# Nanobody against a *Peribacillus deserti* histidine kinase

## Target and site

The target is a histidine kinase from the bacterium *Peribacillus deserti*; the sequence shown may be only one domain of it. Histidine kinases typically help bacteria sense and respond to their surroundings.

Target sequence: MNNKLFIIISIFLVLTGGCTDKTVIHKRDTDYSSVEPHTLSGKEKNLLQLTTIEPSELLVYNVHLIKEHKVNVKVDYYKNKELKQTFINMTSSLKKGDSLISAGFDNLPGDPQNKRIWFAAMGGAKGSTVESMDINKGTASSIISINDKKELLHDKYTVIGVYIQNSFETDLHTVTLENEHSLDTILKENENVYMISFRIKGS

The binder is a nanobody of 117 residues, which meets its target mainly through three loops, CDR1 to CDR3.

Starting binder sequence: DVQLVESGGGVVQPGGSLRLSCVASGYTSGIILVGWYRQAPGKEREKVAHITNRGGTAYADSAKGRFTISRDESKNTVYLQMNSLRPEDTAAYYCRAIDQFKAEPYWGQGTLVTVSS

The predicted pose of the binder on its target:
């Protein structure tokens, strides 16, 4: 008697709900691969202090994969918007699910130019590179990281962290890491820029 | 928004000391650098020192060895300890903060420092 109308309304609402329910079409953690910052707990910090040397800068991320993939992390150094060197370019396999990755640097003890050793680690692999260039280190530095979960697309780099370092007279210029325009602004407005980026490699 | 309020200025003889304070209030979690600037009468404003949210410090040549910038995170306060003051240090001193989420810096109202015999 009235079931026809309810069925039609239900079907129509499902179709319109799927199409018109705004941007709140459900993206759940299990539906896509992602990266987000991992804040170290007090125990994790204490464990690091019990090791031999704590790095000068350490960024840690949780990577969630919906399936096993090869992944890549890069650390690129830009001076005055020009790419000067890639310090890290490391590929590894990560299993389906959650994995921690890290990147950062430490200073070489006693080095008069404060040369850095840059590193990244993921999936049991670790890579490192000592700065080979005479980098005029600024007197002000800051780090800009993604502040929330970002969806990972295949074969597209996501910049997950940026370290900037400027001379005394040049302000640190930061913006939220959102898009290529934000990155271009960071590159234009800062003297030394180190970009940490992450990619899921194809198939 | 963030408000910056300086204090600690005054009149002192050459060779004396003052400690300036800059108290930050409001939404301060985005601040990545706090600096001290000064402006003498008839001169352009110049940077004196800064401190970053990671504790790195730097100084203008005129301040090195005499001034020390420091931070008390529990009070949201940045200090400038000024020792061995000279007449040329006479200026209005301003606190400035850079916020990672804002295009424009925050400025305080300034505090006067006079070094005279």
């Amino acid at each position: 008697m009235n079931n026809k109308l309810f069925i039609i309304i239900s079907i129509f609402l499902v179709l319109t709900g799927g199409c018109t329910d705004k941007t709140v079409i459900h993206k759940r953690d299990t539906d896509y691969s992602s990266v987000e910052p991992h804040t170290l707990s007090g125990k994790e910090k204490n464990l690091l202090q019990l090791t031999t040397i704590e790095p000068s800068e350490l960024l840690v991320y949780n990577v969630h994969l919906i399936k096993e993939h090869k992944v890549n992390v890069k650390v690129d150094y830009y001076k005055n918007k020009e790419l000067k060197q890639t310090f890290i370019n490391m590929t590894s396999s990560l299993k389906k699910g959650d994995s921690l990755i890290s990147a950062g640097f430490d200073n070489l003890p006693g080095d008069p130019q404060n040369k850095r050793i840059w590193f990244a680690a993921m999936g049991g692999a670790k890579g490192s590179t000592v700065e080979s260039m005479d980098i005029n280190k600024g007197t002000a530095s800051s780090i800009i990281s993604i502040n929330d979960k970002k969806e990972l697309l295949h074969d597209k780099y996501t910049v997950i962290g940026v370290y900037i370092q400027n001379s005394f007279e040049t302000d640190l210029h930061t913006v939220t890491l959102e898009n290529e325009h934000s990155l271009d602004t960071i590159l234009k407005e800062n003297e030394n820029v180190y970009m940490i980026s992450f990619r899921i490699k194809g198939s | 928004d963030v408000q910056l309020v300086e204090s600690g200025g005054g009149v002192v003889q050459p060779g004396g000391s003052l400690r300036l304070s800059c108290v930050a209030s409001g939404y301060t979690s985005g601040i990545i650098l706090v600096g001290w600037y000064r402006q003498a009468p008839g001169k352009e404003r110049e940077k004196v020192a800064h401190i970053t949210n990671r504790g790195g410090t730097a100084y203008a040549d005129s301040a090195k060895g005499r001034f020390t910038i420091s931070r008390d995170e529990s009070k949201n306060t940045v200090y400038l300890q000024m020792n061995s003051l000279r007449p040329e240090d006479t200026a209005a001193y301003y606190c400035r903060a850079i916020d990672q989420f804002k295009a424009e810096p925050y400025w305080g109202q300034g505090t006067l420092v006079t070094v005279s015999s």

Numbering runs straight along each chain as shown, not by an antibody scheme. The structures and the changes in binding described here were all computed, and nothing was tested in the lab.

The target site combines strand residues (S56, E57 and T139 to I144) with a loop running from F168 to T176. It offers acidic side chains (E57, E169, D171), greasy ones (I143, I144, F168, L172, V175) and small or polar ones between them. Each step below changed two binder residues in the parent sequence, meaning the best design up to that point.

## 1. I32L and Y59F

I32L changed CDR1 and Y59F the end of CDR2. The pair was predicted to leave affinity about where it was, so the parent sequence stayed as it was. In the parent, the binder's I32 lay against the target's L172; L32 leaned on S142 and T174 instead. Position 59 only grazed F168, with or without the tyrosine hydroxyl. Elsewhere, the binder's L33 picked up A140 and R54 gained a hydrogen bond to the backbone of S56, while T52 lost A140, R54 lost I143 and Q100 lost its backbone hydrogen bond to T174. Leucine and isoleucine are equally greasy and alike in size, which may be why so little changed overall.

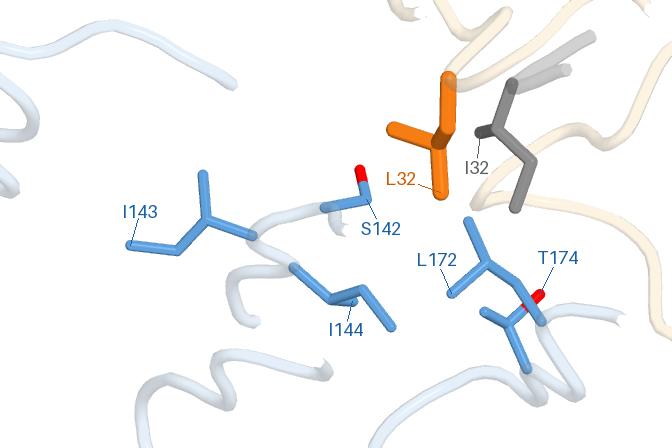
I32L, with the old side chain in gray, the new one in orange and target residues in blue, including S142, L172 and T174. The close-ups each come from a single predicted structure, whose polar contacts are dashed; some don't hold up in repeat predictions, and the text doesn't count them.

## 2. R96K and D99L

Both edits fell in CDR3: R96K swapped one basic residue for another, and D99L replaced an acid with a greasy side chain. The model gave a large predicted gain, and both edits were carried into the parent sequence. K96 kept the salt bridge that R96 had made with the target's D171. Position 99 touched T174 only lightly before and after. Nearby, F101 gained a backbone hydrogen bond to T174 and contact with V175, while Q100 lost its own backbone bond to T174 and R54 lost I143. Removing a negative charge from a loop that faces an acidic site may have helped, but the two edits were not separated.

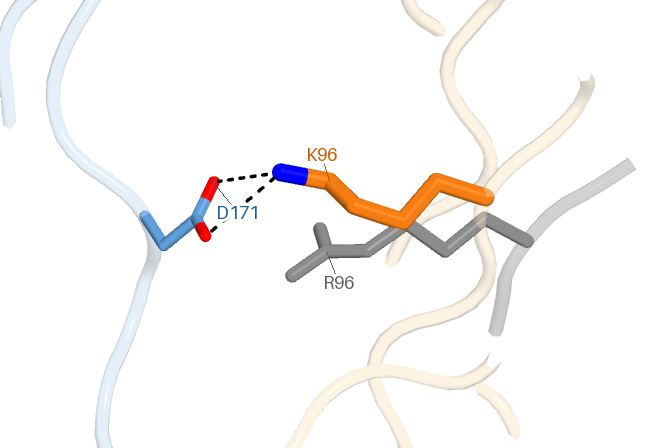
R96K, shown with the target's D171.

## 3. G56V and A58G

Here CDR2 gained a side chain at position 56 and lost one at position 58. The variant was much less likely to bind, by the model, and the parent sequence was kept. G56 had made no lasting contact with the target, whereas A58 had rested on T139 and F168. With both edits in place, the model could not settle on a way for the binder to sit. Glycine has no side chain with which to replace alanine's contacts, which may have contributed, but the step does not show which edit did the harm.

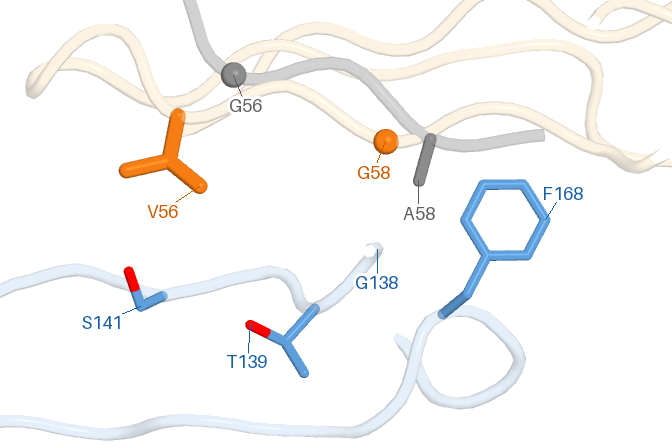
G56V and A58G, shown with target residues including T139 and F168.

## 4. H50Y and Q100L

H50Y altered the start of CDR2, and Q100L altered CDR3. Together they brought a large predicted loss, and neither was kept. In the parent, the side chain of H50 made a hydrogen bond to the backbone of T139 and lay against T139, A140 and F168, a central position. Q100 only brushed I143 and T174. The variant gave no dependable placement on the target, so its new contacts cannot be read. Tyrosine is bulkier than histidine and may not have fitted the same space, though Q100L could also have played a part.

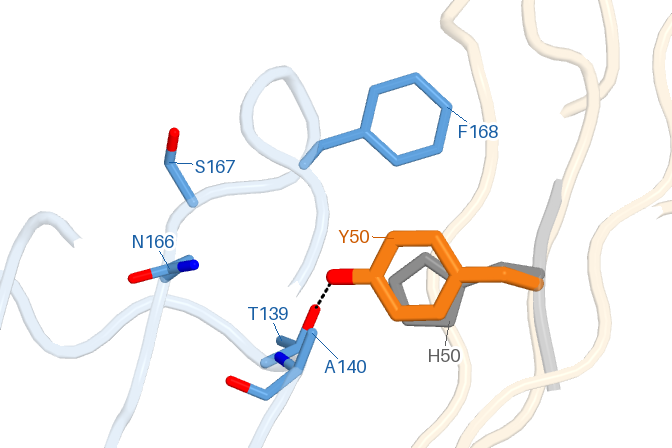
H50Y, shown with target residues including T139, A140 and F168.

## 5. I32V and F101G

I32V trimmed a greasy CDR1 side chain, while F101G removed an aromatic one from CDR3. Affinity was expected to fall sharply, and the parent sequence stood. F101 had covered I144, T174, V175 and T176 and also made a backbone hydrogen bond to T174; I32 had sat against L172. No trustworthy arrangement emerged for the variant. Glycine cannot supply the greasy cover that phenylalanine gave, a likely factor in the loss, but I32V was present too and cannot be cleared.

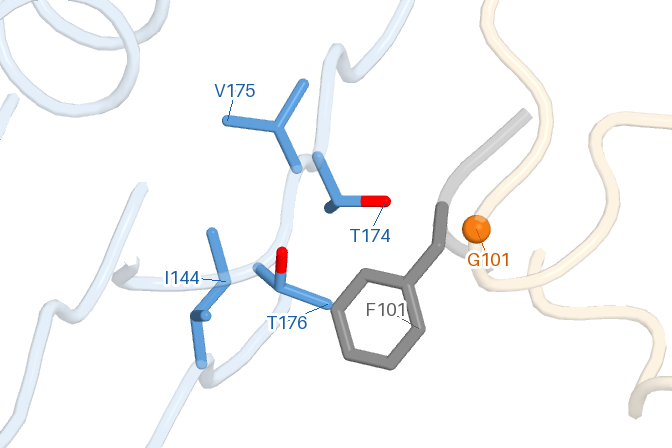
F101G, with the variant laid onto the earlier design's pose, near I144, T174, V175 and T176.

## 6. Y59F and F101Q

Y59F returned, this time alongside F101Q, which put a polar side chain where the phenylalanine had been. The model saw no real difference in binding, so the parent sequence was left alone. F59 still only skimmed F168. Q101 kept contact with I144, V175 and T176, as well as the backbone hydrogen bond to T174, and its side chain added one to the backbone of S145. Further bonds appeared around it: L99 and K102 reached T174 through their backbones, and the side chain of Q100 reached the backbone of I143. Glutamine's hydrogen bonding may have offset the lost aromatic surface.

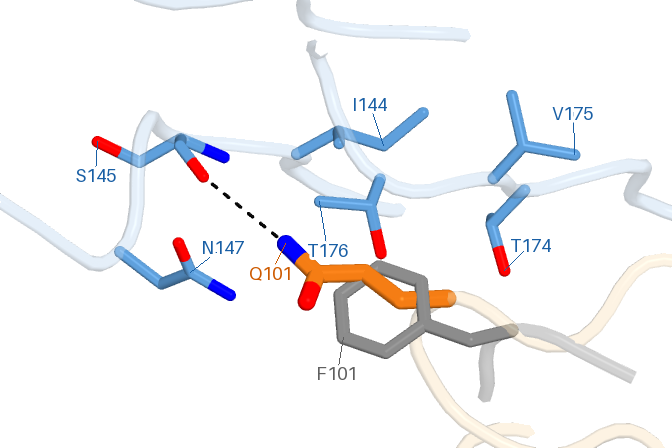
F101Q, shown with target residues including I144, S145, T174 and V175.

## 7. R54F and K102N

R54F exchanged a basic CDR2 residue for an aromatic one, and K102N removed a positive charge from CDR3. The result was a predicted loss, plain but not among the largest, and the parent sequence remained in place. R54 had held a salt bridge with the target's E57; F54 merely skirted E57 and I143. Position 102 stayed at the edge of T174 in both versions. The binder's L33 did gain contact with A140, which evidently did not make up the difference. Uncharged phenylalanine cannot pair with an acid, and this probably explains at least part of the drop.

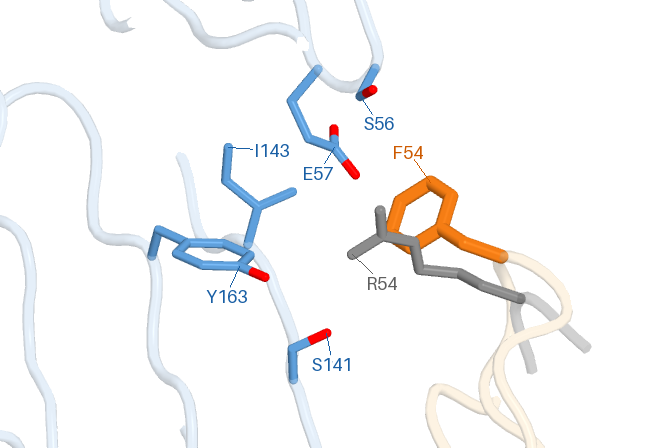
R54F, shown with target residues including E57 and I143.

## 8. R54K and A58G

R54K kept a basic residue at position 54, and A58G again took away the small side chain at 58. This pair was expected to enhance affinity by a clear margin, and both edits joined the parent sequence. K54 preserved the salt bridge with E57. G58 touched T139 and F168 more lightly than A58 had. Meanwhile, H50 formed a hydrogen bond to T139 in addition to the one it already made to that residue's backbone, and L33 came to rest on A140. Lysine carries the same positive charge as arginine, which fits the surviving salt bridge; the contacts do not say which edit brought the gain.

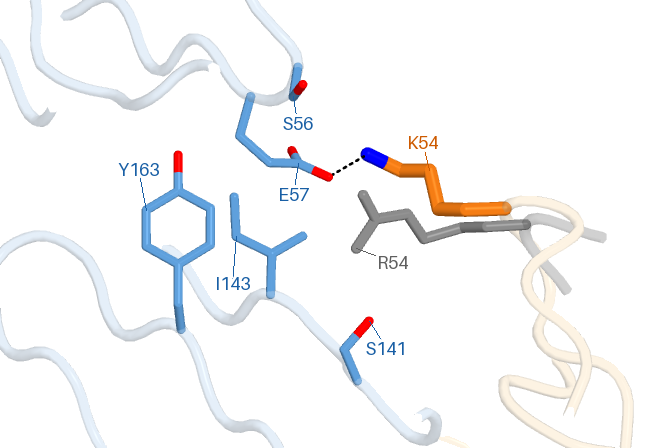
R54K, shown with target residues including E57 and I143.

## 9. G58R and Y59S

G58R placed a long, charged side chain in CDR2, and Y59S cut the neighbouring aromatic residue down to a small polar one. The variant was far less likely to bind, by the model, and was dropped. Both parent residues had made only light contact, G58 with T139 and F168, and Y59 with F168. Even so, the model lost its grip on where the binder should sit. Arginine may be too large for a spot that had held only glycine or alanine, though the contribution of Y59S is unknown.

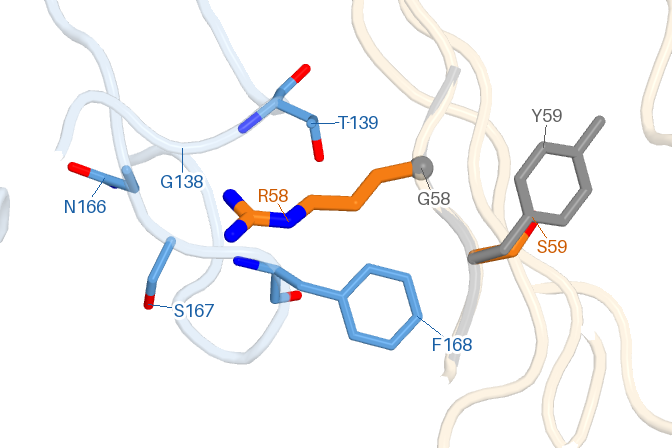
G58R and Y59S, with the variant laid onto the earlier design's pose, near T139 and F168.

## 10. G56V and I98T

G56V came back, now in a parent sequence that already carried K54 and G58, and I98T replaced a greasy CDR3 residue with a small polar one. A plain predicted gain followed, and both edits were carried forward. V56 lay against T139, where G56 had no steady contact. I98 had touched D171; T98 kept that contact and added a hydrogen bond to the same residue. Threonine's hydroxyl can bond to an acid as isoleucine's side chain cannot, which may have helped. Valine at 56 had also been part of the losing pair in step 3, so its effect seems to depend on the residues around it.

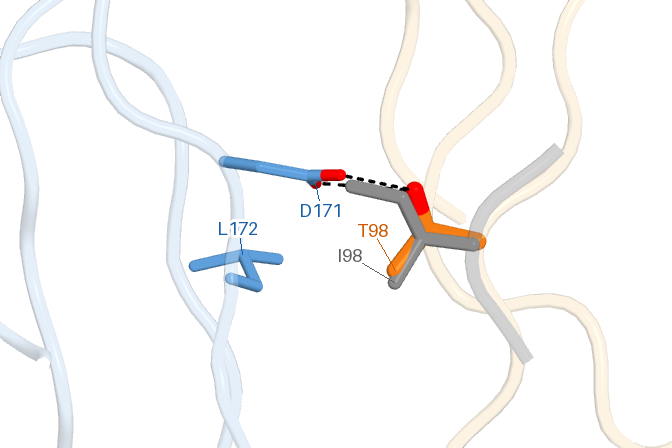
I98T, shown with the target's D171 and L172.

## 11. H50W and G58R

H50W put a large aromatic residue at the start of CDR2, and G58R once more put arginine at 58. A severe loss of affinity was predicted, and the parent sequence went on unchanged. H50 had been bonded to both the side chain and the backbone of T139 while resting on T139, A140 and F168. G58 had only light contacts with T139 and F168. None of this could be traced in the variant, for which no reliable placement was found. Both new side chains are much larger than the old ones, so crowding is a reasonable suspicion, but the blame cannot be divided.

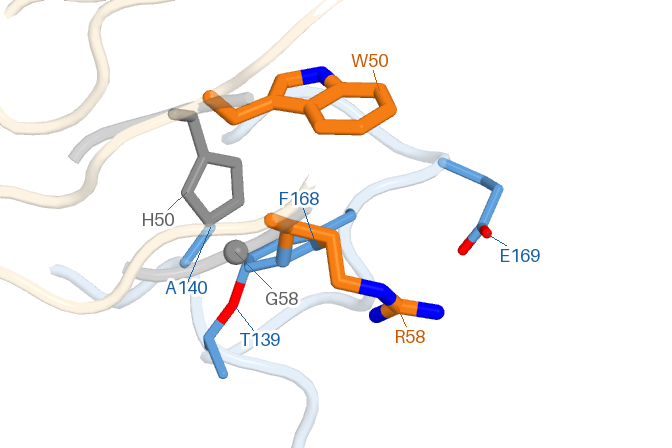
H50W and G58R, shown with the target's T139, A140, F168 and E169.

## 12. Y59W and F101R

Y59W enlarged the aromatic residue at 59, while F101R set a positive charge in the middle of CDR3. The pair was expected to reduce affinity, by a plain rather than drastic amount, and was not kept. W59 grazed F168 just as Y59 had. R101 held the backbone hydrogen bond to T174, gained a side-chain bond to the backbone of S145 and stayed against V175 and T176, but lost its contact with I144 and its side-chain cover of T174. A charged side chain is a poorer partner for greasy I144 than phenylalanine, which may account for some of the loss.

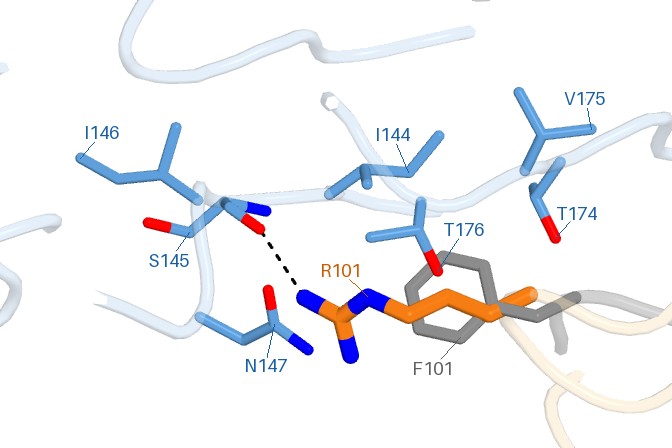
F101R, shown with target residues including I144, S145, T174 and V175.

## 13. T98P and Q100T

Both edits were in CDR3, T98P introducing a proline and Q100T a shorter polar side chain. By the model, binding became far less likely, and the parent sequence was retained. T98 had made a hydrogen bond to D171 and lain against it, and the side chain of Q100 had bonded to the backbone of I143. The variant had no settled position from which to judge replacements. Proline's side chain cannot form the hydrogen bond that threonine's did, one plausible cause, with Q100T as another candidate.

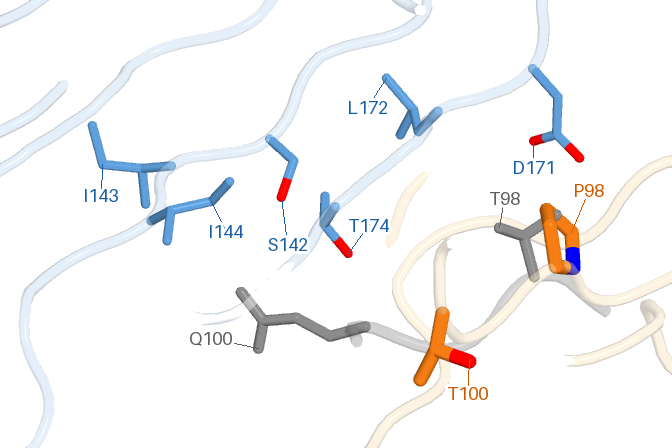
T98P and Q100T, with the variant laid onto the earlier design's pose, near target residues including I143 and D171.

## 14. Y59I and T98D

Y59I exchanged an aromatic residue for a greasy one, and T98D put an acid in CDR3. The predicted loss was large, and neither edit was adopted. I59 touched F168 as faintly as Y59 had. At position 98, a hydrogen bond to the target's D171 gave way to an aspartate close to that same acid. Two negative charges side by side should repel, which probably explains much of the loss, although Y59I was not tested apart from it.

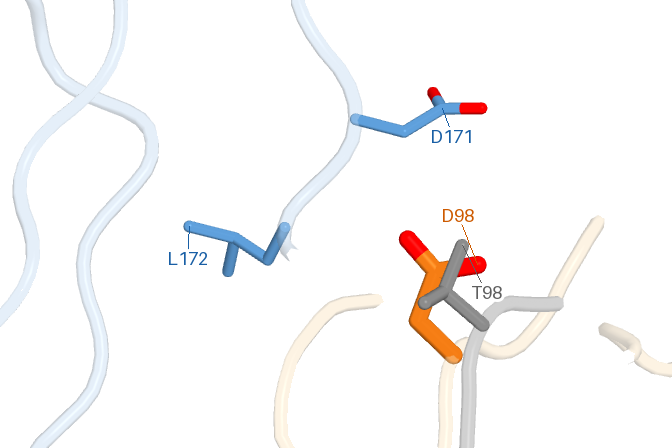
T98D, shown with the target's D171 and L172.

## 15. I32Y and K102H

I32Y brought a bulky aromatic residue into CDR1, and K102H changed a basic residue at the end of CDR3. Affinity was expected to drop steeply, and the parent sequence held. I32 had rested on L172, while K102 had only slight contact with T174. The model found no convincing way to place the variant. Tyrosine is larger and more polar than isoleucine and may not suit the space beside L172, but K102H might equally have contributed.

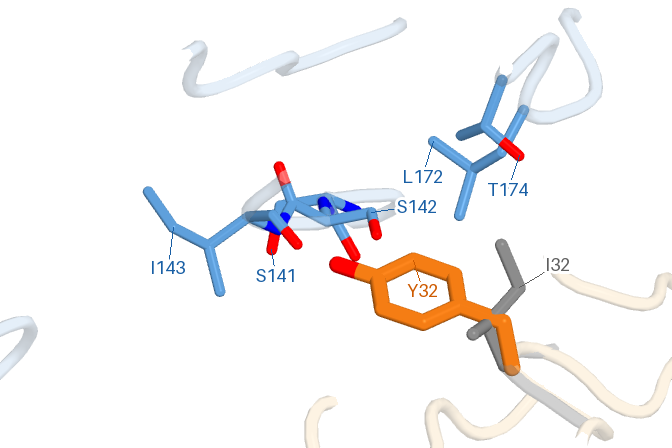
I32Y, with the variant laid onto the earlier design's pose, near target residues including S142, L172 and T174.

## 16. L33F and L99K

L33F enlarged a greasy CDR1 residue, and L99K gave CDR3 another positive charge. Binding was predicted to weaken greatly, leaving the parent sequence as it stood. F33 touched A140 and D171 as well as the L172 that L33 had already met, and K99 kept the light contact with T174. Other binder residues gained bonds: Y37 and K47 to D171, and T57 through its backbone to T139. Against that, I32 lost L172 and T98 lost D171 altogether. With contacts both won and lost, the picture does not fully explain so large a drop.

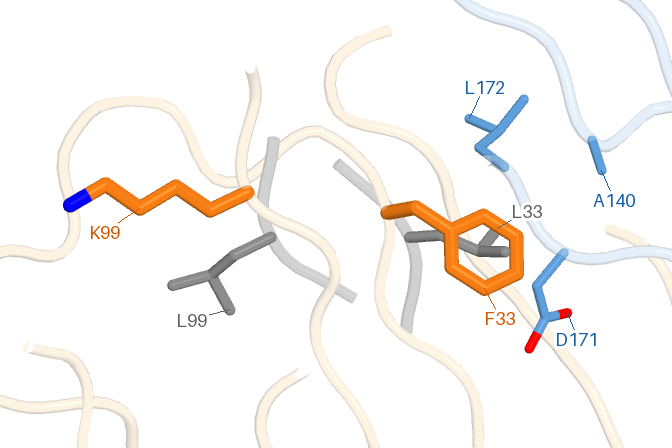
L33F and L99K, shown with the target's A140, D171 and L172.

## Final sequence

The best design was the parent sequence left by step 10, with R54K, G56V, A58G, R96K, I98T and D99L. It was predicted to bind far better than the start.

Final binder sequence: DVQLVESGGGVVQPGGSLRLSCVASGYTSGIILVGWYRQAPGKEREKVAHITNKGVTGYADSAKGRFTISRDESKNTVYLQMNSLRPEDTAAYYCKATLQFKAEPYWGQGTLVTVSS

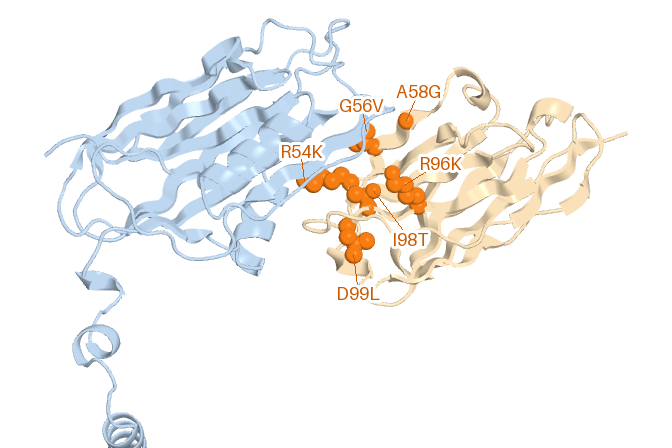
The whole final complex, with the target in pale blue, the binder in pale orange and the side chains that differ from the start as orange spheres.

## What this target wants from a binder

The predictions favor a binder that answers the target's acids with positive charge. Lysine or arginine at 96 paired with D171, and either one at 54 paired with E57; phenylalanine at 54 gave up that pairing in a losing step. Beside K96, threonine at 98 could bond to D171, whereas aspartate there, and proline too, came with large losses.

H50 looked central because of its bonds to T139, and both larger aromatic replacements came in steps that failed badly. Position 58 seems to need a small residue, alanine or glycine, since arginine accompanied a large loss twice. Valine at 56 was favored only in the later background.

On the greasy side, F101 covered I144 and V175. Glutamine was tolerated there, while glycine and arginine appeared in losing pairs. In CDR1, isoleucine or leucine suited position 32, and L33 was best left alone on present evidence. Leucine at 99 came in with a large gain and lysine with a large loss, each alongside another edit. Q100 is also worth keeping, since both of its replacements came in losing pairs. Position 59 accepted phenylalanine without penalty, and its other replacements were never tested alone.

The things to avoid are therefore negative charge near D171, bulk at 50 and 58, and the loss of greasy cover at 101. Most of these lessons rest on paired edits, so testing each change singly would be the natural check.